# Mutations in a nanobody designed against a DUF3168 domain-containing protein

Target, a DUF3168 domain-containing protein: MIEAKINDTLKTLCDGRISPLVAEQGTQKPYICYTKVSEVYGDVMSGQSYVTYCFQIDVYAKTLFDAETISKQAYEALKPLKPFNVSNHHDYESDTGLYRATLEFFLLN

Starting nanobody, numbered sequentially along the chain: QVQLVESGGGLAKPGGSLRLSCVATGTTFIPILMGWYRQAPGKDRELVAEILIDGRASYADSVKGRFTISRDDAKNAVYLQMSDLKSEDTAVYYCNIKILTPSRGRVYEYDYWGQGTRVTVSS

Predicted structure:
């Protein structure tokens, strides 16, 4: 499963506080959430189909610097999976009082 | 503004060779899929060859063993090496790329086409 590869790749970060989609309430900071945003299916002439996964990796931290630093570490850790068309952005989540650094990318299976 | 610039078309004799090139400009995104289509006079456009970002290539039966598709993602380019050309290969050849981009939790899909390059195979 592609999600297991993402989890295994990131589990050395944030003392293993890596959750699919959303973290449990009370999770210590910093932590990472990962989301499979979509599966995009395509076909080639040979009749073989391919699947492209879009992932979002959200790093939550008390400071922007920590969120961005951990996000960069996550990007470096993900490189062996050959992500393509990688983008990032950040914002502040007022509900939690945390900064969020987000990576978005595609993986071909 | 994404633009595709095709080159390498022209006149060839039966049994000859041509190499088509297509370079995408105006984007830093790497296409998930790049391909060559062709349209002969009075016929529908047909897919000739296509290549995925991981290098997997597929070919129409009519060109298998004679044409080779390749890509160079550092240049955002796709190539079609055409060998053992036949009169049936006469057509306008079009480059196509498909780009997927992520943005703020959404996936965007873009298709781009070149203007075409003419290939004529005649004695």
């Amino acid at each position: 499963m592609i999600e297991a590869k993402i989890n295994d790749t990131l589990k050395t970060l944030c003392d293993g506080r890596i959750s699919p989609l959303v973290a449990e309430q009370g999770t210590q900071k910093p932590y990472i959430c990962y989301t499979k945003v979509s599966e995009v299916y395509g076909d080639v002439m040979s009749g073989q189909s391919y699947v492209t996964y879009c992932f979002q990796i959200d790093v939550y931290a008390k400071t922007l610097f920590d969120a961005e630093t951990i996000s960069k570490q996550a990007y470096e850790a993900l490189k062996p999976l050959k992500p393509f068309n990688v983008s990032n952005h950040h914002d502040y989540e007022s509900d939690t009082g945390l900064y969020r650094a987000t990576l978005e990318f595609f993986l071909l299976n | 503004q994404v633009q595709l610039v095709e080159s390498g078309g022209g006149l060839a004799k039966p049994g000859g060779s041509l190499r088509l090139s297509c370079v995408a400009t105006g984007t830093t995104f790497i296409p998930i899929l790049m391909g060559w289509y062709r349209q002969a006079p009075g016929k529908d456009r047909e897919l000739v060859a296509e290549i995925l970002i991981d290098g997997r290539a597929s070919y129409a039966d009519s060109v298998k063993g004679r044409f080779t598709i390749s890509r160079d993602d550092a240049k955002n380019a796709v190539y079609l090496q055409m060998s053992d050309l036949k009169s049936e290969d006469t057509a306008v050849y079009y480059c196509n790329i498909k780009i997927l981009t992520p943005s703020r939790g959404r996936v965007y899909e873009y298709d781009y086409w070149g203007q075409g390059t003419r290939v004529t195979v005649s004695s």

All structures and binding outcomes described here were computed rather than measured.

## Arginine 56 to valine

The predicted outcome of mutating binder arginine 56 to valine was no real change in binding. This CDR2 arginine had hydrogen-bonded to the backbone of target Asn109, whereas valine made no lasting contact, and binder Ile32 also left target Leu108. These contacts appeared dispensable, and the starting sequence remained the working design.

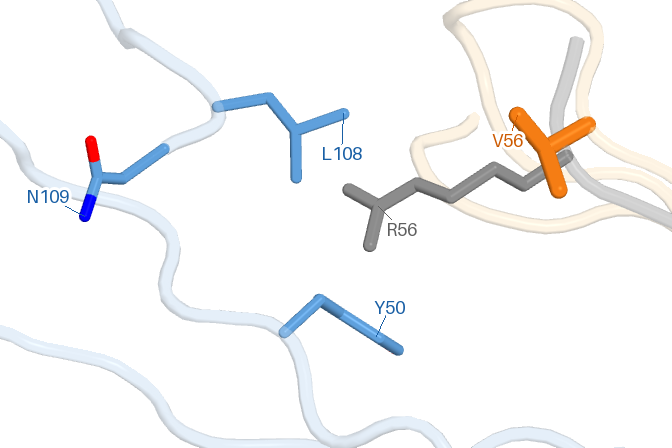
Arginine 56 to valine near target Tyr50, Leu108 and Asn109, with the old side chain in gray, the new one in orange and target residues in blue. Each close-up shows one of several predicted models, with close polar atoms joined by dashes; only those that persist from model to model count as bonds in the text.

## Tyrosine 59 to phenylalanine

The computed binding call for tyrosine 59 to phenylalanine, in CDR2, was no change. Tyrosine had only grazed target Met45, and phenylalanine had no persistent contact, so the hydroxyl probably contributed little. The mutation was not kept.

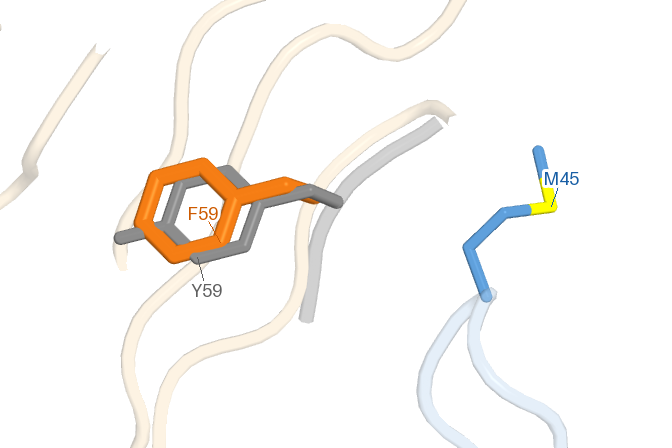
Tyrosine 59 to phenylalanine, shown with target Met45.

## Leucine 100 to proline

For leucine 100 to proline, in CDR3, predicted binding was flat. Leucine had rested against target Thr52 and Phe106, with a backbone hydrogen bond to Asn85. Proline preserved the bond and the Phe106 contact while exchanging Thr52 for Phe84, so one nonpolar contact may have compensated for another. Leucine was retained.

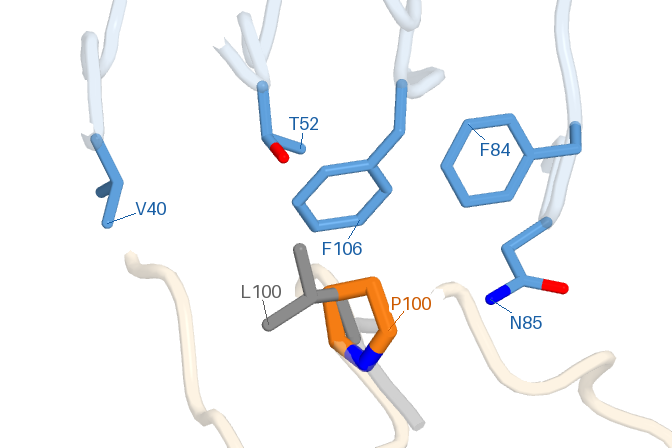
Leucine 100 to proline among target Thr52, Phe84, Asn85 and Phe106.

## Phenylalanine 29 to leucine

When phenylalanine 29 in CDR1 became leucine, modelled binding stayed about the same. Both side chains lay against target Asn85, suggesting that this contact did not require an aromatic ring. The working design was unchanged.

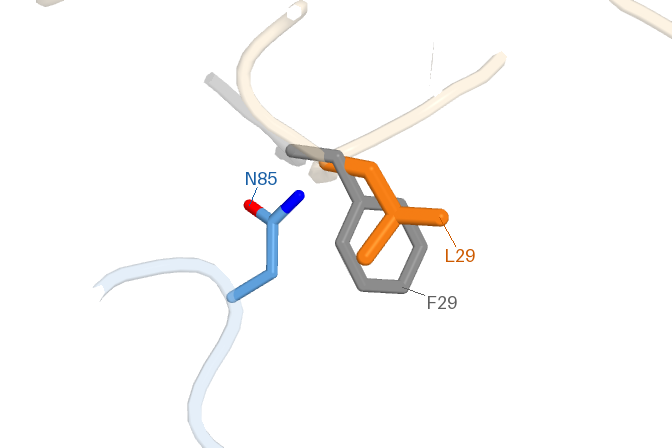
Phenylalanine 29 to leucine beside target Asn85.

## Leucine 100 to threonine

Mutating leucine 100 to threonine resulted in a predicted loss of binding. Threonine kept the backbone bond to target Asn85 and the contact with Phe106, but lost Thr52 without picking up Phe84 as proline had. Binder Glu50 also stopped packing against target Met45. A small polar side chain probably suited this largely nonpolar surface poorly, and the variant was discarded.

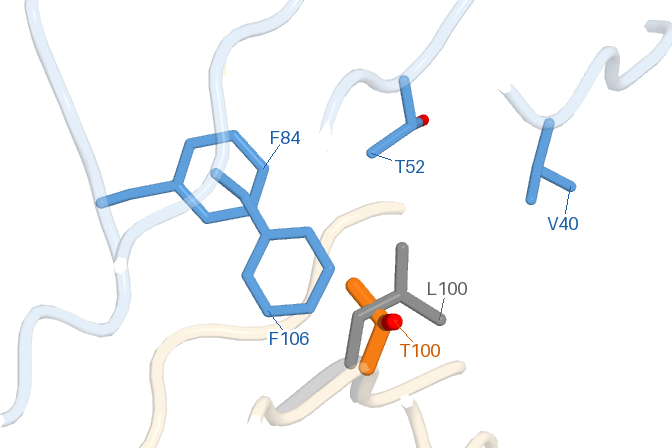
Leucine 100 to threonine with target Val40, Thr52, Phe84 and Phe106.

## Aspartate 54 to leucine

The call for aspartate 54 to leucine, in CDR2, was a loss in predicted binding. Leucine maintained aspartate's contact with target Leu108 and added Lys82. Elsewhere, however, binder Ile32 lost target Leu108, binder Leu100 lost its backbone bond to target Asn85, and binder Pro102 lost target Glu104. The local gain may have come at the cost of shifting the nanobody, so aspartate stayed.

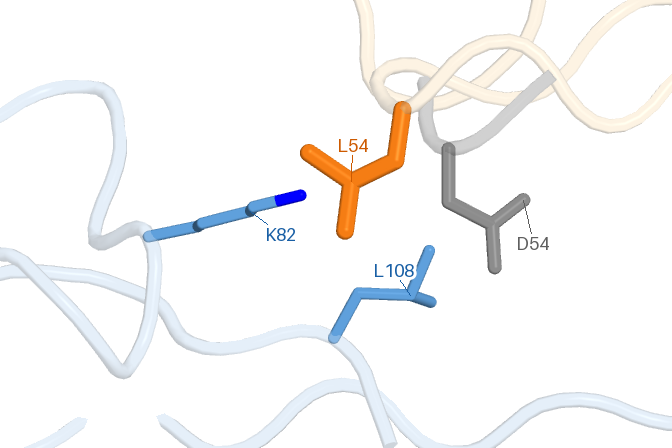
Aspartate 54 to leucine near target Lys82 and Leu108.

## Glutamate 50 to asparagine

With glutamate 50 mutated to asparagine, computed binding went up. This CDR2 glutamate had lain against target Val44 and Met45 and hydrogen-bonded to the Met45 backbone. Asparagine touched Val44 and bonded to its backbone instead. Binder Ile32 also gained contact with target Tyr50, and binder Ser58 formed a hydrogen bond to target Gln48.

A shorter, neutral amide plausibly satisfied the target backbone without holding a charge against hydrophobic side chains, and may have let neighboring residues settle closer. This variant became the working design.

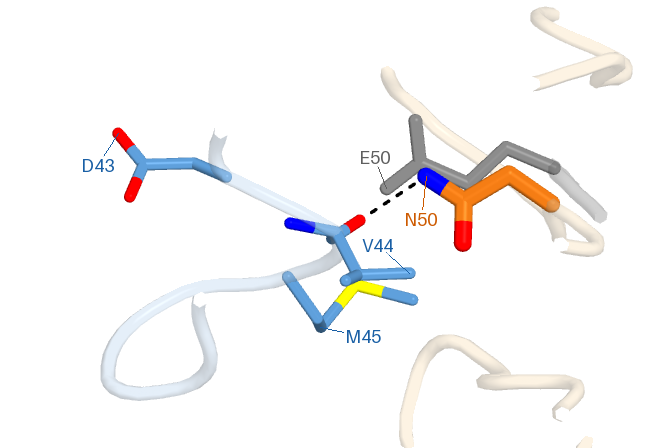
Glutamate 50 to asparagine alongside target Asp43, Val44 and Met45.

## Isoleucine 53 to proline

Introducing proline in place of isoleucine 53, in CDR2, greatly weakened predicted binding. Isoleucine had packed against target Phe84 and Leu108, whereas proline merely brushed Leu108. Binder Ile32 also traded target Leu108 for Thr52. Lost hydrophobic coverage was a likely cause, perhaps compounded by proline's constraint on the loop backbone. The mutation was rejected.

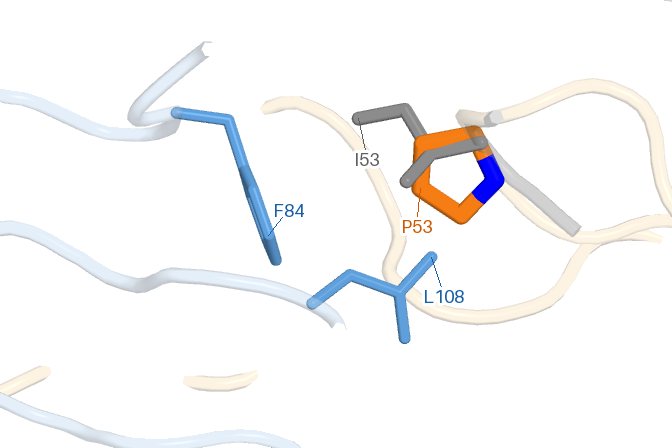
Isoleucine 53 to proline facing target Phe84 and Leu108.

## Serine 58 to arginine

The modelled outcome of serine 58 to arginine, in CDR2, was a loss of binding. Serine had touched target Met45 and hydrogen-bonded to Gln48. Arginine kept that bond but lay against Val44 and Gln48 instead. Target Val44 lost its backbone bond to binder Asn50 and its contact with binder Leu52, while binder Ile53 left target Leu108. The long side chain seemed to displace its neighbors, and serine was kept.

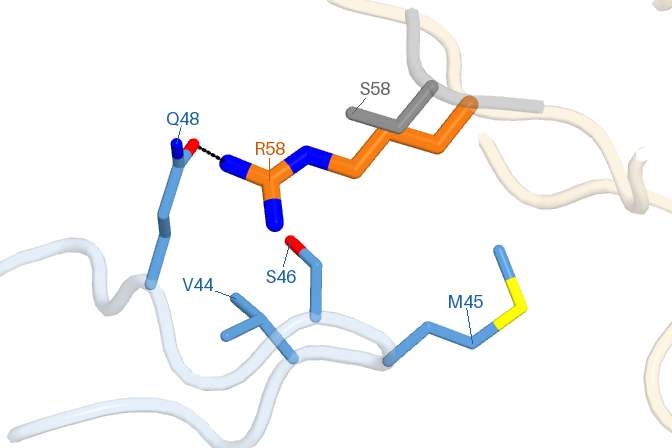
Serine 58 to arginine with target Val44, Met45 and Gln48.

## Proline 102 to leucine

For proline 102 to leucine, in CDR3, the computed call was no change in binding. Proline had sat against target Glu104 and Phe106, and leucine additionally reached Cys54. The extra contact brought no evident benefit, and the mutation was not adopted.

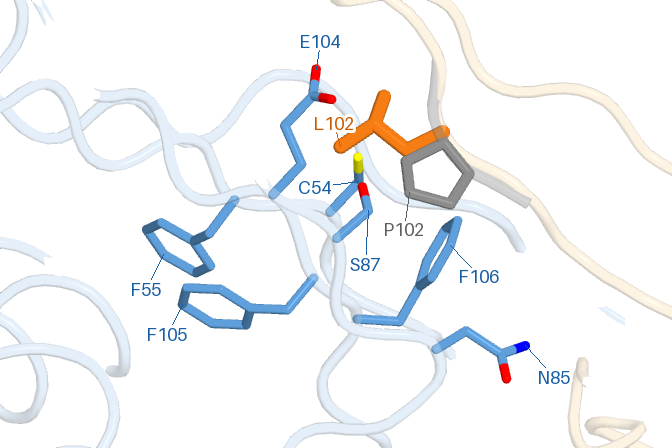
Proline 102 to leucine near target Cys54, Glu104 and Phe106.

## Valine 107 to phenylalanine

Predicted binding was level after valine 107 in CDR3 was mutated to phenylalanine. Valine had contacted target Cys54 and Phe106. The ring held on to Phe106 but swapped Cys54 for Ser38 and Val40, apparently an even trade. Valine remained in the working design.

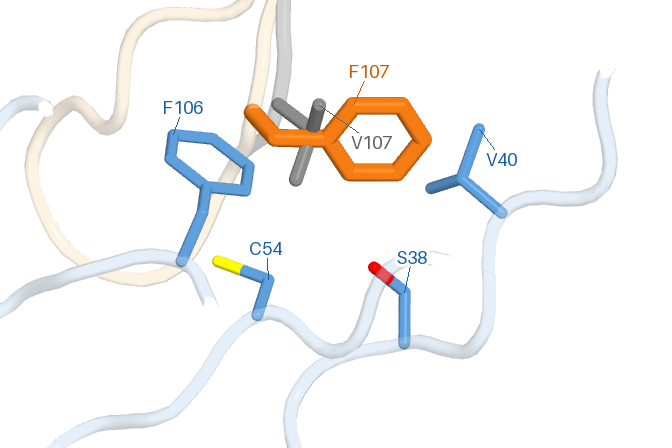
Valine 107 to phenylalanine among target Ser38, Val40, Cys54 and Phe106.

## Isoleucine 30 to serine

When isoleucine 30 in CDR1 was replaced by serine, binding was predicted to stay about the same. Both residues hydrogen-bonded to target Asn85 through their own backbone, which probably explained the tolerance of a very different side chain. Binder Ile53 lost target Leu108 without apparent penalty. The variant was not carried forward.

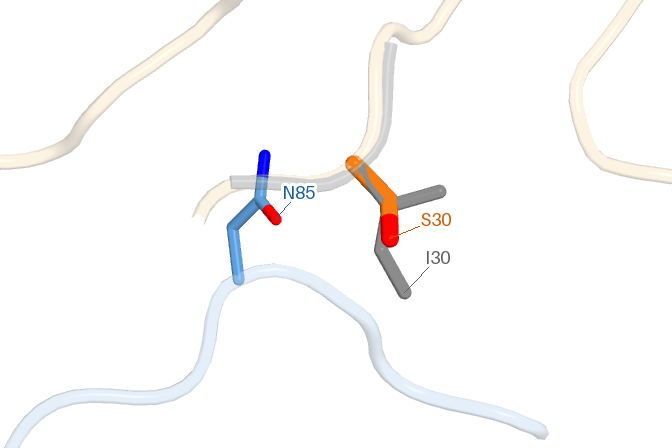
Isoleucine 30 to serine beside target Asn85.

## Serine 103 to aspartate

Mutating serine 103 to aspartate, in CDR3, produced no real change in computed binding. Each residue made only glancing contact with target Glu104, perhaps too little for the like charges to matter. Serine was retained.

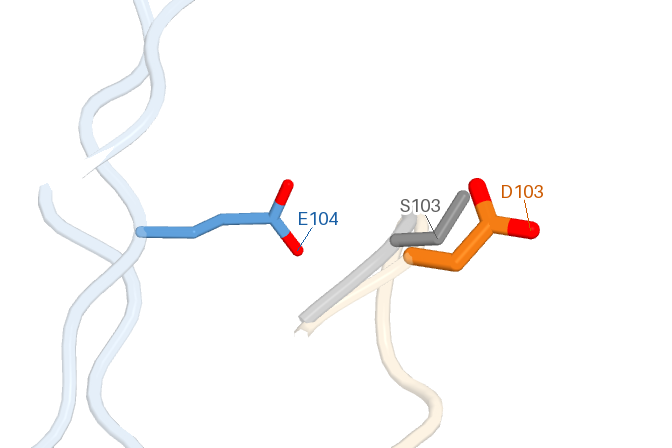
Serine 103 to aspartate, shown with target Glu104.

## Proline 102 to methionine

The binding call for proline 102 to methionine was a predicted gain. Methionine preserved proline's contacts with target Glu104 and Phe106 and added Cys54. Leucine had reached the same residues without benefit, so the contacts alone did not explain the result. The flexible, unbranched methionine may have fitted this strand surface more closely. The mutation joined Asn50 in the working design.

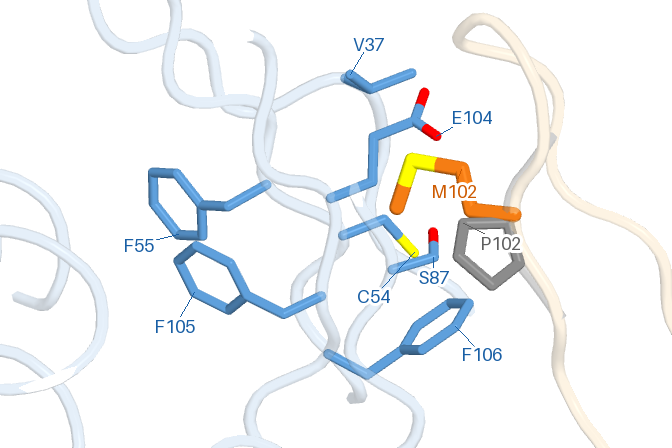
Proline 102 to methionine with target Cys54, Phe55, Glu104 and Phe106.

## Leucine 52 to tyrosine

For leucine 52 to tyrosine, in CDR2, modelled binding was sharply down. In the working design, leucine bridged target Val44, Tyr50 and Leu108, but tyrosine retained only Tyr50. The hydrogen bonds from binder Asn50 to the target Val44 backbone and from binder Ser58 to target Gln48 also disappeared. The ring probably did not fit the space leucine had filled, and the variant was dropped.

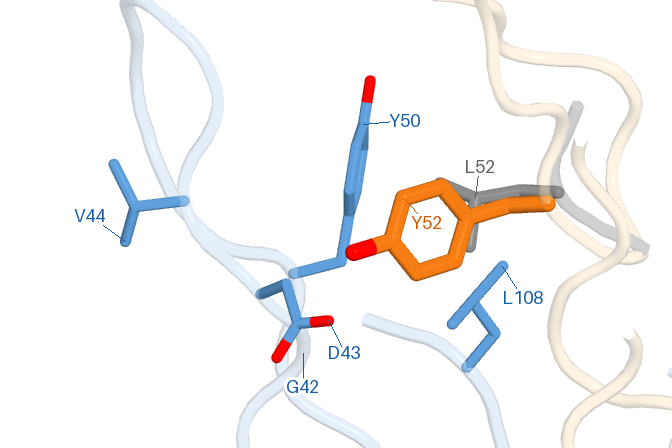
Leucine 52 to tyrosine among target Val44, Tyr50 and Leu108.

## Phenylalanine 29 to tyrosine

With tyrosine introduced in place of phenylalanine 29, expected binding held steady. Tyrosine leaned on target Asn85, as phenylalanine and leucine had, so this contact seemed indifferent to the choice among large side chains. Phenylalanine stayed.

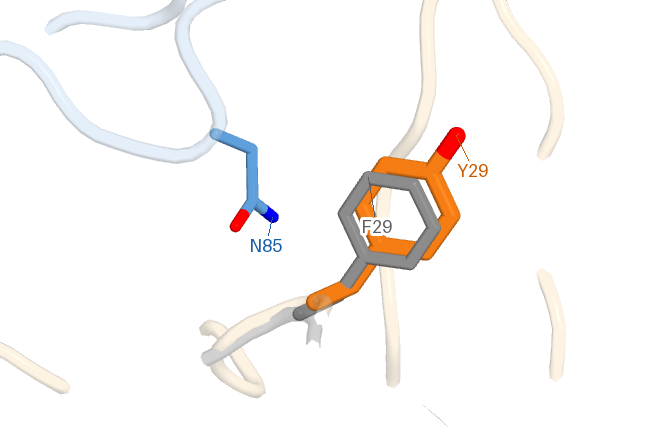
Phenylalanine 29 to tyrosine next to target Asn85.

## Leucine 52 to glycine

The predicted outcome of leucine 52 to glycine was a large loss of binding. Glycine maintained none of leucine's contacts with target Val44, Tyr50 and Leu108. Binder Asn50 lost both its bond and its packing with target Val44, and binder Ile32 lost target Leu108. Together with the tyrosine variant, this suggested that a well-fitted hydrophobic side chain here also supported the surrounding contacts. Leucine was kept.

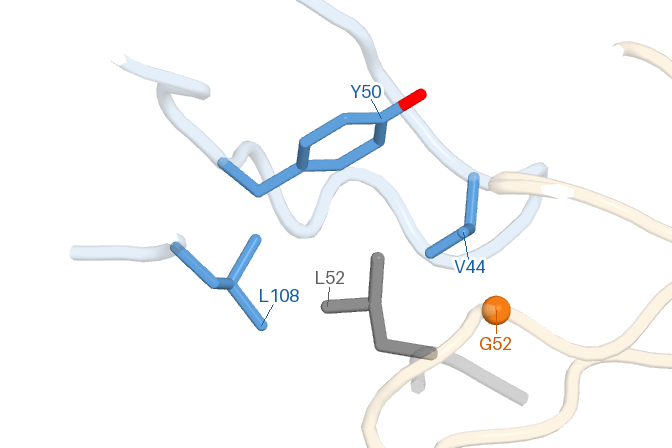
Leucine 52 to glycine with target Val44, Tyr50 and Leu108.

## Leucine 100 to serine

The computed call for leucine 100 to serine was a loss of binding. Like threonine, serine kept the backbone bond to target Asn85 and the contact with Phe106 but gave up Thr52. A new contact between binder Met102 and target Phe105 did not make up the difference. The result again pointed to a preference for nonpolar side chains here, and the variant was set aside.

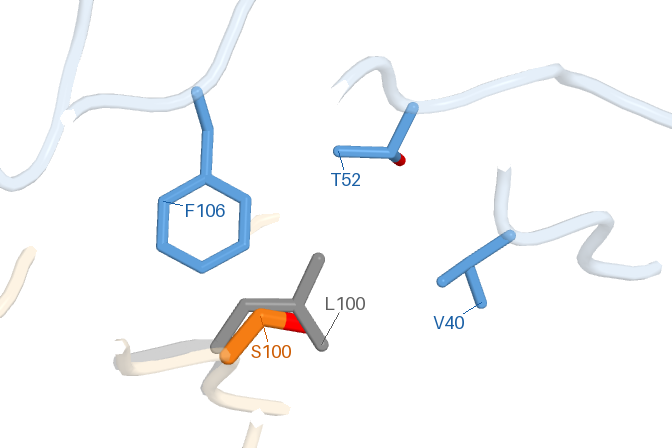
Leucine 100 to serine near target Val40, Thr52 and Phe106.

## Threonine 101 to valine

Predicted binding was flat for threonine 101 to valine, in CDR3. These similarly shaped residues both only skimmed target Phe106, and a new contact between binder Met102 and target Phe55 brought no clear advantage. The mutation was not adopted.

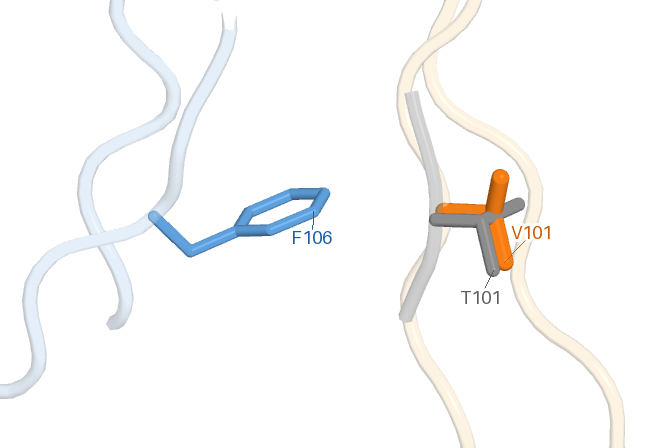
Threonine 101 to valine beside target Phe106.

## The final design and the target's preferences

The best design combined glutamate 50 to asparagine with proline 102 to methionine. Its predicted binding was far better than that of the starting nanobody, and its interface was modelled with confidence.

Final sequence: QVQLVESGGGLAKPGGSLRLSCVATGTTFIPILMGWYRQAPGKDRELVANILIDGRASYADSVKGRFTISRDDAKNAVYLQMSDLKSEDTAVYYCNIKILTMSRGRVYEYDYWGQGTRVTVSS

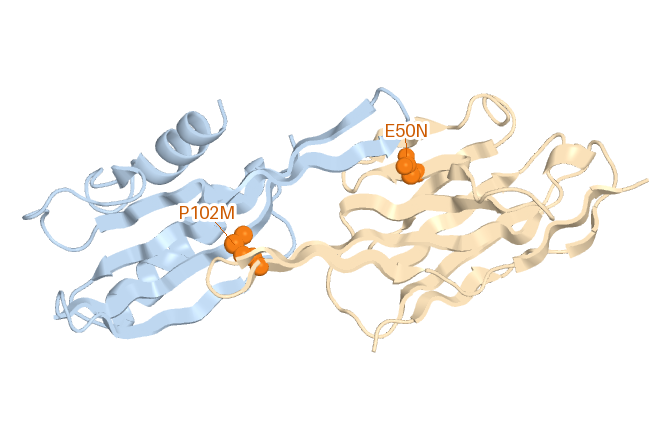
The final complex, with the target in pale blue, the binder in pale orange and the side chains that differ from the start as orange spheres.

The predictions favored close-fitting hydrophobic side chains in CDR2: binder Leu52 across target Val44, Tyr50 and Leu108, and binder Ile53 against target Phe84 and Leu108, with binder Ile32 of CDR1 covering the same patch. Around these, they favored compact polar residues: binder Asn50 bonding to the target Val44 backbone, binder Ser58 bonding to target Gln48, and aspartate over leucine at binder position 54.

In CDR3, they favored nonpolar coverage of target Phe106 and its neighbors, with leucine or proline at binder position 100, methionine at 102, and valine or phenylalanine at 107. The backbones of binder residues 30 and 100 bonded to target Asn85, and those of binder Arg104 and Gly105, which were never varied, to target Glu104. Binder positions 29, 30, 56, 59, 101 and 103 tolerated the substitutions tried.

The predictions argued against tyrosine or glycine at binder position 52, proline at 53, arginine at 58, and small polar residues at 100. They also disfavored gaining a local contact at the expense of established ones elsewhere in the interface.